# Nanobody substitutions against Bacillales MutT

A lone tryptophan, set in a β-strand, is the most distinctive residue of this site on the DNA mismatch repair protein MutT from Bacillales. Around it, strands, loops and helices present a mix of aromatic, aliphatic and lysine side chains. Every structure and outcome here is a computed prediction, untested by experiment.

Target sequence: MYDWKGASALCMNEGRLLMVLQGKEEEEKRWSVPSGGLEIGETLSECCEREVWEETGYRVNAGKHLYTKWGCEGDISTTIQYYEVQLLGGKATLQDPDGLIHKIEWISFGELNDLPLCFPEDQSILEAYMSKKHNIL

Starting nanobody (VHH): EVQLVESGGGVVQPGGSLRLSCAASGFTFDDYPMSWVRQAPGKGPEWVSSIGSTSELTGYADSVKGRFTISRDNSKNTLYLQMNSLRPEDTALYYCAKEITGTFELEYSSQGTLVTVSS

Predicted structure:
């Protein structure tokens, strides 16, 4: 069985969620939160921070591990830890070394419903997270 | 030491319901996402459902969506799985699992609770 392990970042700023438009050149591009696979020698928190930097140009500090998404399709097992992250600085920069990131945007709750997502199951996760932050205020 | 004790399993007819409970101790329950994992006879472990450290973040395997509901009561250090519309393929040993932050390892009990769905 092949195991893919990674981290995803939940970064809110002024009521908006940091998201990226991604895909190979020949594919229909779709949206996700910054995310990527764990590399040798790093923690998942470091993976999360690195992926935000690589995909967006923003610097963040990974905070609480809020949720783990588990997937299994055929022989492929996927596990992704979602971290709440605090924005420290930086600016939107298309610098992804794999050339897969095409846009970087701060997405409102209302806009989220209209986005084609790389991972359709994330819709409910992201809505719940954004709604919780709104209701706490 | 981490302790997870499942209960609520049993034998039920197709279409029936069961509620599983998992009593947790030995760690700060509120700080950790939790999961249910099941293992049918002769098969590998199958993830069923997960809940974030807060109750609002939940996820389900496609095979159980709409039928199972995960919940937690942090004041009682207890994880729950409400299983409705049970099918024979839900027959398995069910484990609750504590997620280890910063790794993909799970800590389970050694026992689990057996659910058998049969006519």
């Amino acid at each position: 069985m092949y195991d893919w392990k990674g981290a995803s970042a939940l970064c809110m700023n002024e009521g908006r969620l940091l998201m990226v438009l991604q895909g190979k050149e020949e594919e229909e591009k779709r949206w996700s939160v910054p995310s990527g696979g764990l590399e040798i020698g790093e923690t998942l928190s470091e993976c999360c921070e690195r992926e935000v930097w690589e995909e967006t140009g923003y610097r963040v500090n990974a905070g609480k591990h809020l949720y783990t998404k588990w997937g299994c399709e055929g022989d492929i097992s996927t596990t992704i830890q979602y971290y709440e992250v605090q924005l420290l600085g930086g600016k939107a920069t298309l610098q992804d070394p794999d050339g897969l990131i095409h846009k970087i945007e701060w997405i409102s709750f209302g806009e989220l419903n209209d986005l084609p997502l790389c991972f359709p199951e994330d819709q409910s996760i992201l809505e719940a997270y954004m709604s919780k932050k709104h209701n706490i205020l | 030491e981490v302790q997870l004790v499942e209960s609520g399993g049993g034998v039920v007819q197709p279409g029936g319901s069961l509620r599983l409970s998992c009593a947790a101790s030995g760690f700060t329950f509120d700080d950790y996402p939790m999961s249910w994992v099941r293992q049918a006879p002769g098969k590998g472990p199958e993830w069923v459902s997960s809940i974030g450290s807060t109750s609002e973040l939940t996820g389900y395997a496609d095979s159980v969506k709409g039928r199972f509901t995960i919940s937690r009561d942090n004041s009682k250090n207890t994880l729950y799985l409400q299983m409705n519309s049970l099918r024979p393929e839900d027959t398995a040993l069910y484990y609750c699992a504590k997620e280890i932050t910063g790794t993909f390892e799970l800590e389970y009990s050694s026992q689990g609770t057996l659910v058998t769905v049969s006519s």

Numbering runs sequentially along each chain and follows no antibody scheme. Each mutant is made from, and compared with, the reference, meaning the best design so far. The first reference is the starting nanobody, which has no reliable predicted placement on MutT.

## 1. L57M

L57M, in CDR2, is favored by the calculation and becomes the reference. The nanobody now takes a defined position, with Met57 against target Leu66, Tyr67, Ile125 and Tyr129. Flexible, unbranched methionine may fit this hydrophobic patch between strand and helix better than leucine.

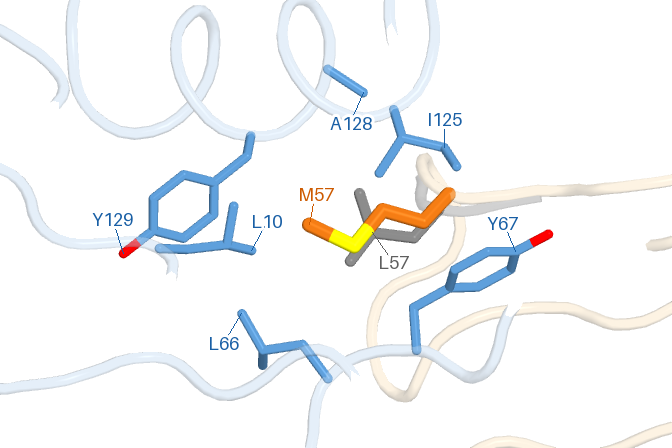
L57M, with the old side chain gray, the new one orange, and target residues including Leu66, Tyr67, Ile125 and Tyr129 blue. Dashes in these pictures mark polar contacts in a single prediction; the description keeps to bonds found in a majority of the models.

## 2. G52L

The calculation strongly disfavors G52L, also in CDR2. Gly52 only grazes target Leu66 and Tyr67, and with leucine no dependable complex emerges. There is probably too little room for a side chain so near the strand.

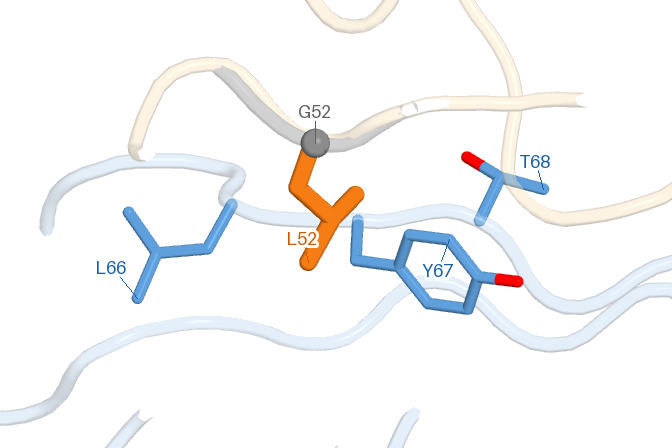
G52L laid onto the reference's pose, beside target Leu66, Tyr67 and Thr68.

## 3. F104A

F104A, in CDR3, is neither favored nor disfavored, so the reference stands. Phenylalanine rests against target Lys5, Leu44 and Thr79, whereas alanine meets Thr79 and Gln81. Among other shifts, binder Glu105 gains a salt bridge to target Lys5 while binder Asp31 loses one to target Lys64. The ring appears dispensable.

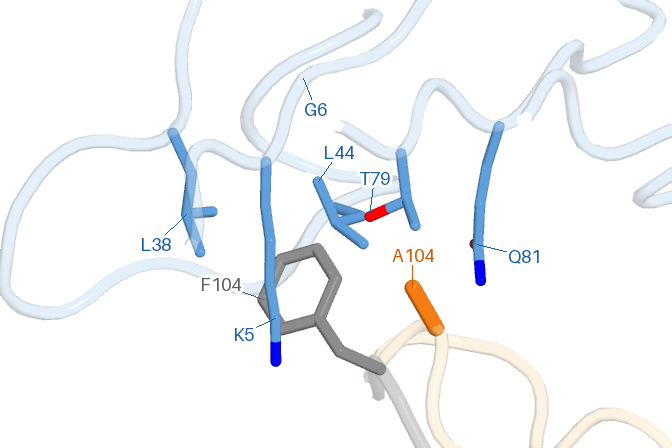
F104A among target Lys5, Leu44, Thr79 and Gln81.

## 4. G102W

G102W is heavily disfavored. The backbone of Gly102, in CDR3, hydrogen-bonds to target Gln81, but the mutant cannot be placed reliably. The bulky indole probably prevents the loop's close approach.

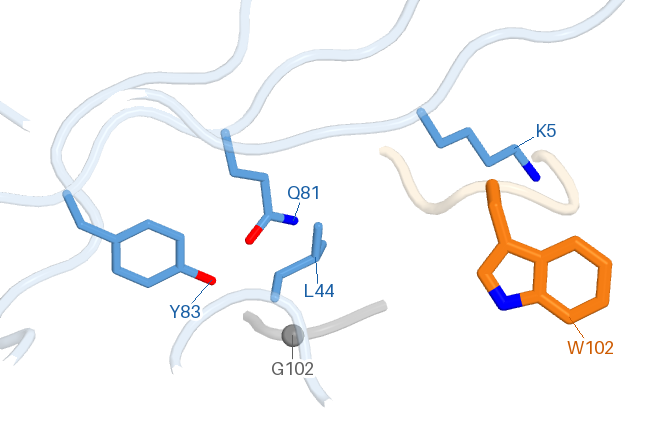
G102W laid onto the reference's pose, near target Lys5, Leu44, Gln81 and Tyr83.

## 5. S53T

The calculation is indifferent to S53T in CDR2, and serine stays. Both residues form a backbone-to-backbone hydrogen bond with target Leu66. The extra methyl adds no contact, and binder Thr101 stops packing against target His65.

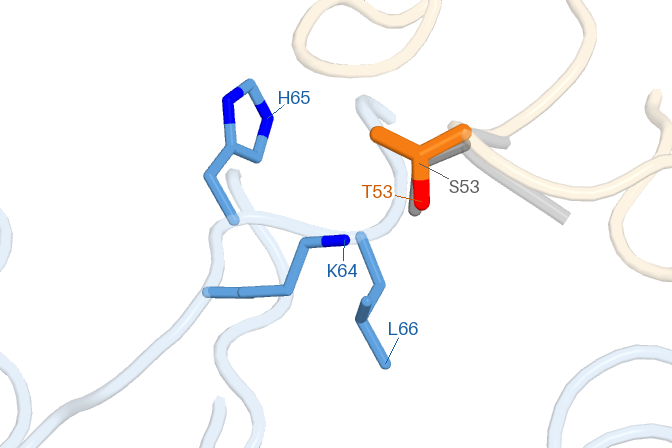
S53T beside target Lys64, His65 and Leu66.

## 6. T58F

T58F makes little difference and is not kept. Threonine and phenylalanine alike merely brush target Tyr67, which suggests that this CDR2 side chain points mostly away from the interface.

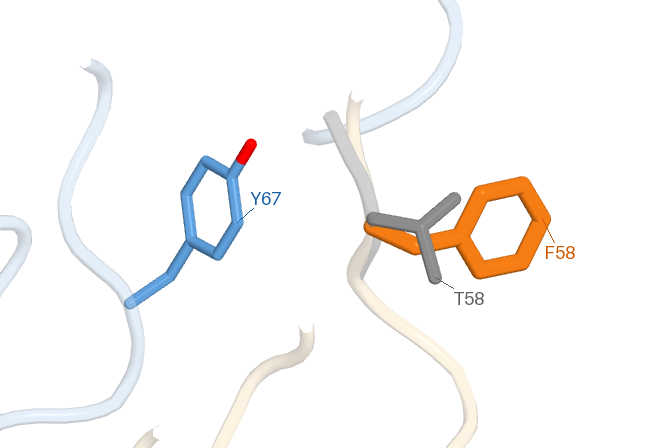
T58F next to target Tyr67.

## 7. T101H

T101H, in CDR3, is disfavored by the calculation. Thr101 both hydrogen-bonds to target His65 and lies against it, while histidine leaves the nanobody's position uncertain. The larger imidazole may be unable to reproduce that short-range fit.

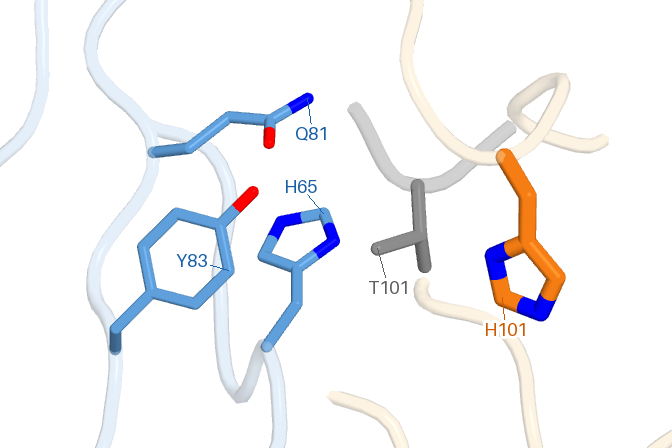
T101H with target His65, Gln81 and Tyr83.

## 8. S50F

S50F, at the base of CDR2, is strongly disfavored. Ser50 hydrogen-bonds to target Trp70, and the mutant yields no trustworthy arrangement. Phenylalanine lacks the hydroxyl and probably crowds the target's aromatic rings.

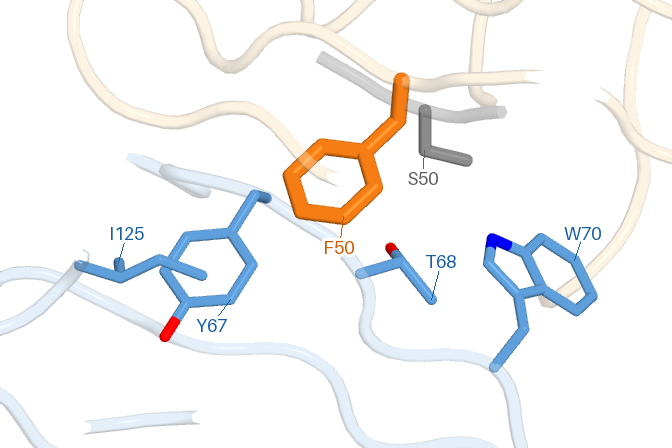
S50F near target Tyr67, Thr68, Trp70 and Ile125.

## 9. F104G

The calculation favors F104G, which joins L57M in the reference. Packing against target Lys5, Leu44 and Thr79 gives way to faint contact with Lys5, Leu44 and Gln81. Binder Gly102 gains a backbone-to-backbone hydrogen bond with target Leu44, and binder Glu99 settles against target Thr68, although binder Asp31 and Thr103 lose their bonds to target Lys64 and Gln81. Since alanine is neutral here, glycine's backbone freedom may matter more than removal of the ring.

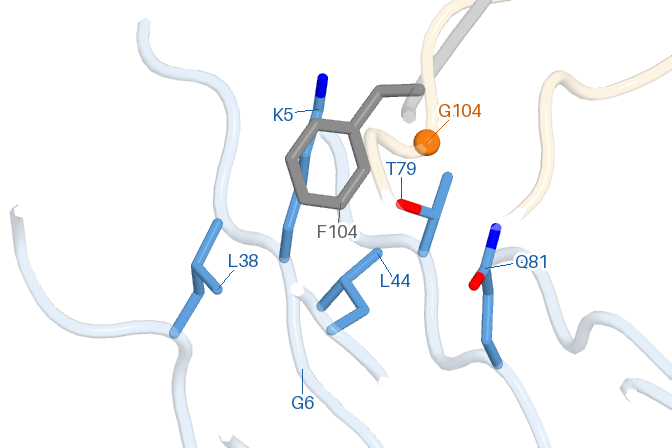
F104G among target Lys5, Leu44, Thr79 and Gln81.

## 10. G52A

G52A is disfavored by a wide margin. Alanine skims target Leu66 and Tyr67 as glycine does, but binder Ser53 loses its backbone bond to Leu66. Binder Pro33 and Glu99 also stop packing against target Tyr67 and Thr68, though Glu99 gains a hydrogen bond to target His65. Even a methyl seems enough to push CDR2 off the strand.

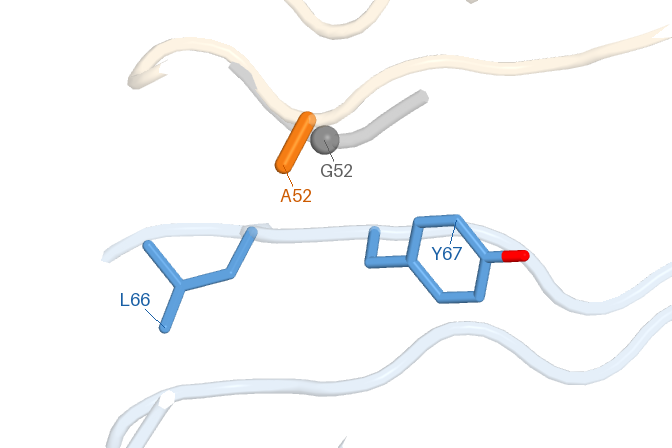
G52A beside target Leu66 and Tyr67.

## 11. P33S

The calculation sharply disfavors P33S in CDR1. Proline sits against target His65 and Tyr67, whereas the serine mutant has no well-defined placement. The ring probably supplies both a nonpolar surface and a stiff backbone.

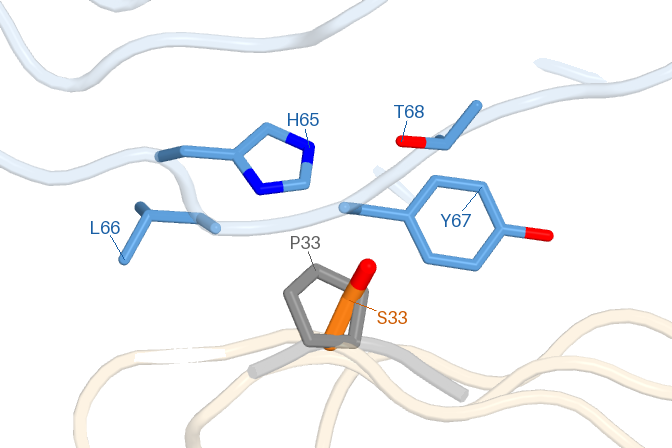
P33S with target His65, Leu66, Tyr67 and Thr68.

## 12. S53G

S53G is disfavored. The backbone hydrogen bond to target Leu66 fades to a glancing contact, even as binder Asp31 regains its salt bridge with target Lys64. A second consecutive glycine may leave CDR2 too loose to hold the backbone pairing.

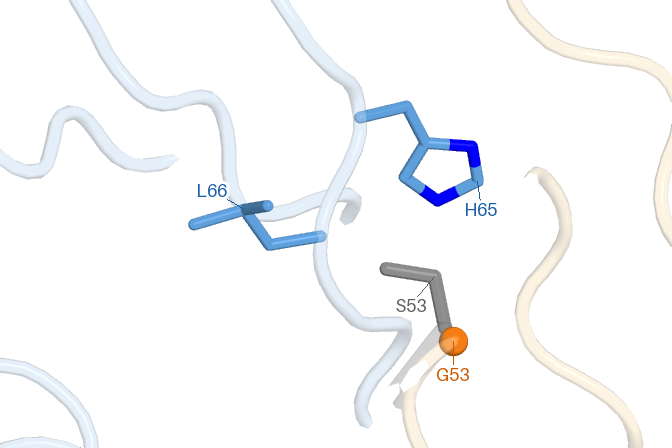
S53G next to target His65 and Leu66.

## 13. S50D

The calculation disfavors S50D. Aspartate keeps serine's packing against target Tyr67 but trades the hydrogen bond to target Trp70 for one to Tyr67. Losing that partner, or partly burying a charge, could account for the result.

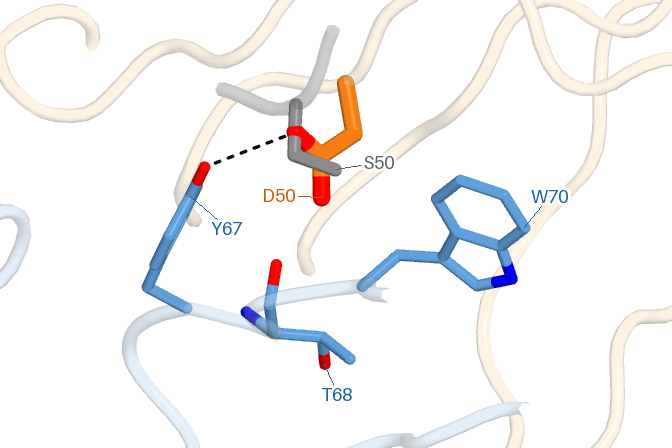
S50D near target Tyr67, Thr68 and Trp70.

## 14. S53V

S53V is favored and is carried forward. Valine retains the backbone bond to target Leu66 and adds packing against it, while the salt bridge from binder Asp31 to target Lys64 returns. Similarly shaped threonine brings no gain in an earlier reference, so the benefit probably lies in a fully nonpolar side chain.

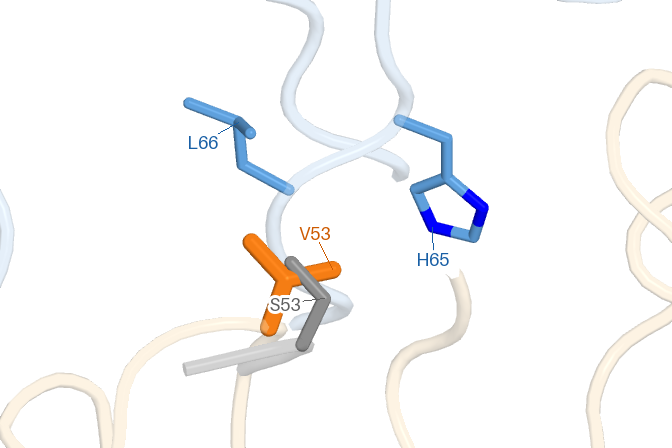
S53V beside target His65 and Leu66.

## 15. T54I

Favored by the calculation, T54I in CDR2 enters the reference. Threonine contacts target Lys132, and isoleucine reaches Tyr129 as well, on the same helix. The larger aliphatic group plausibly extends the hydrophobic patch covered by binder Met57.

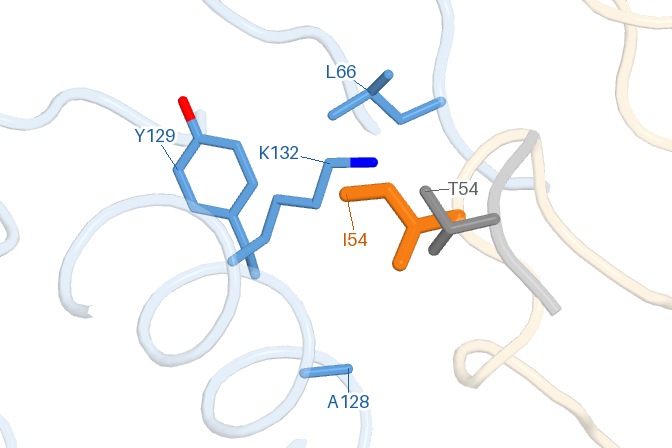
T54I with target Leu66, Ala128, Tyr129 and Lys132.

## 16. V53F

V53F is strongly disfavored. Phenylalanine keeps both of valine's interactions with target Leu66 and also leans on target Lys64, to which binder Asp31 gains a backbone hydrogen bond. These contacts do not explain the decline.

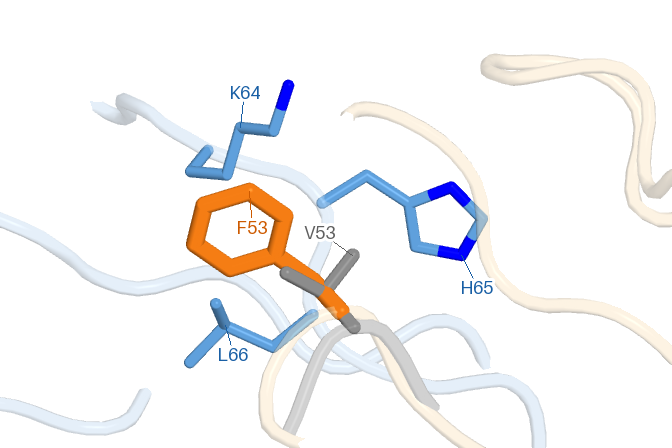
V53F beside target Lys64, His65 and Leu66.

## The resulting design

The best design combines L57M, F104G, S53V and T54I. The calculation strongly favors it over the start, and its interface is predicted with confidence.

Final sequence: EVQLVESGGGVVQPGGSLRLSCAASGFTFDDYPMSWVRQAPGKGPEWVSSIGVISEMTGYADSVKGRFTISRDNSKNTLYLQMNSLRPEDTALYYCAKEITGTGELEYSSQGTLVTVSS

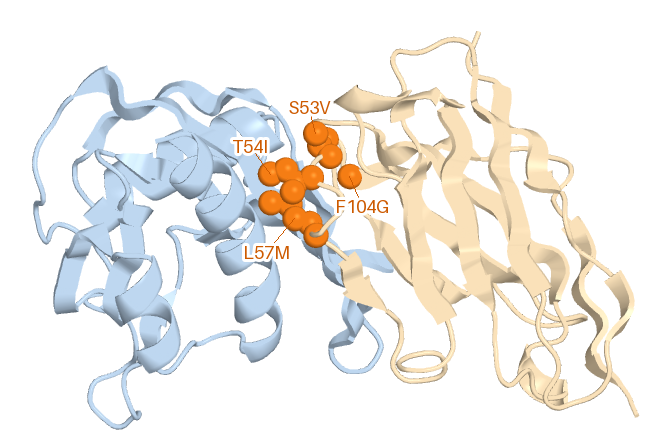
The final complex, with MutT pale blue, the nanobody pale orange and the side chains that differ from the start as orange spheres.

## What MutT wants from a binder

The predictions favor a close fit along the target's Lys64 to Trp70 stretch, with nonpolar cover extending to the neighboring helix. On the binder, that means methionine at 57, isoleucine at 54 and a compact valine at 53 whose backbone pairs with target Leu66. Binder Gly52 appears to permit this approach, while Pro33 meets target His65 and Tyr67.

Small hydroxyl side chains are preferred at binder positions 50 and 101, where they hydrogen-bond to target Trp70 and His65, respectively. In CDR3, glycines at 102 and 104 are favored, with the backbone of Gly102 bonding to target Leu44, Gln81 and Tyr83. Binder Trp47 and Leu106 also cover target Trp70, and binder Asp31 and Glu105 pair with target Lys64 and Lys5, though no mutant tests those four positions.

The calculation argues against side chains at binder position 52, bulky rings at 50, 53, 101 or 102, aspartate at 50, glycine at 53 and serine at 33. An aromatic ring at 58 brings no predicted benefit, and added contacts alone do not ensure a favored design.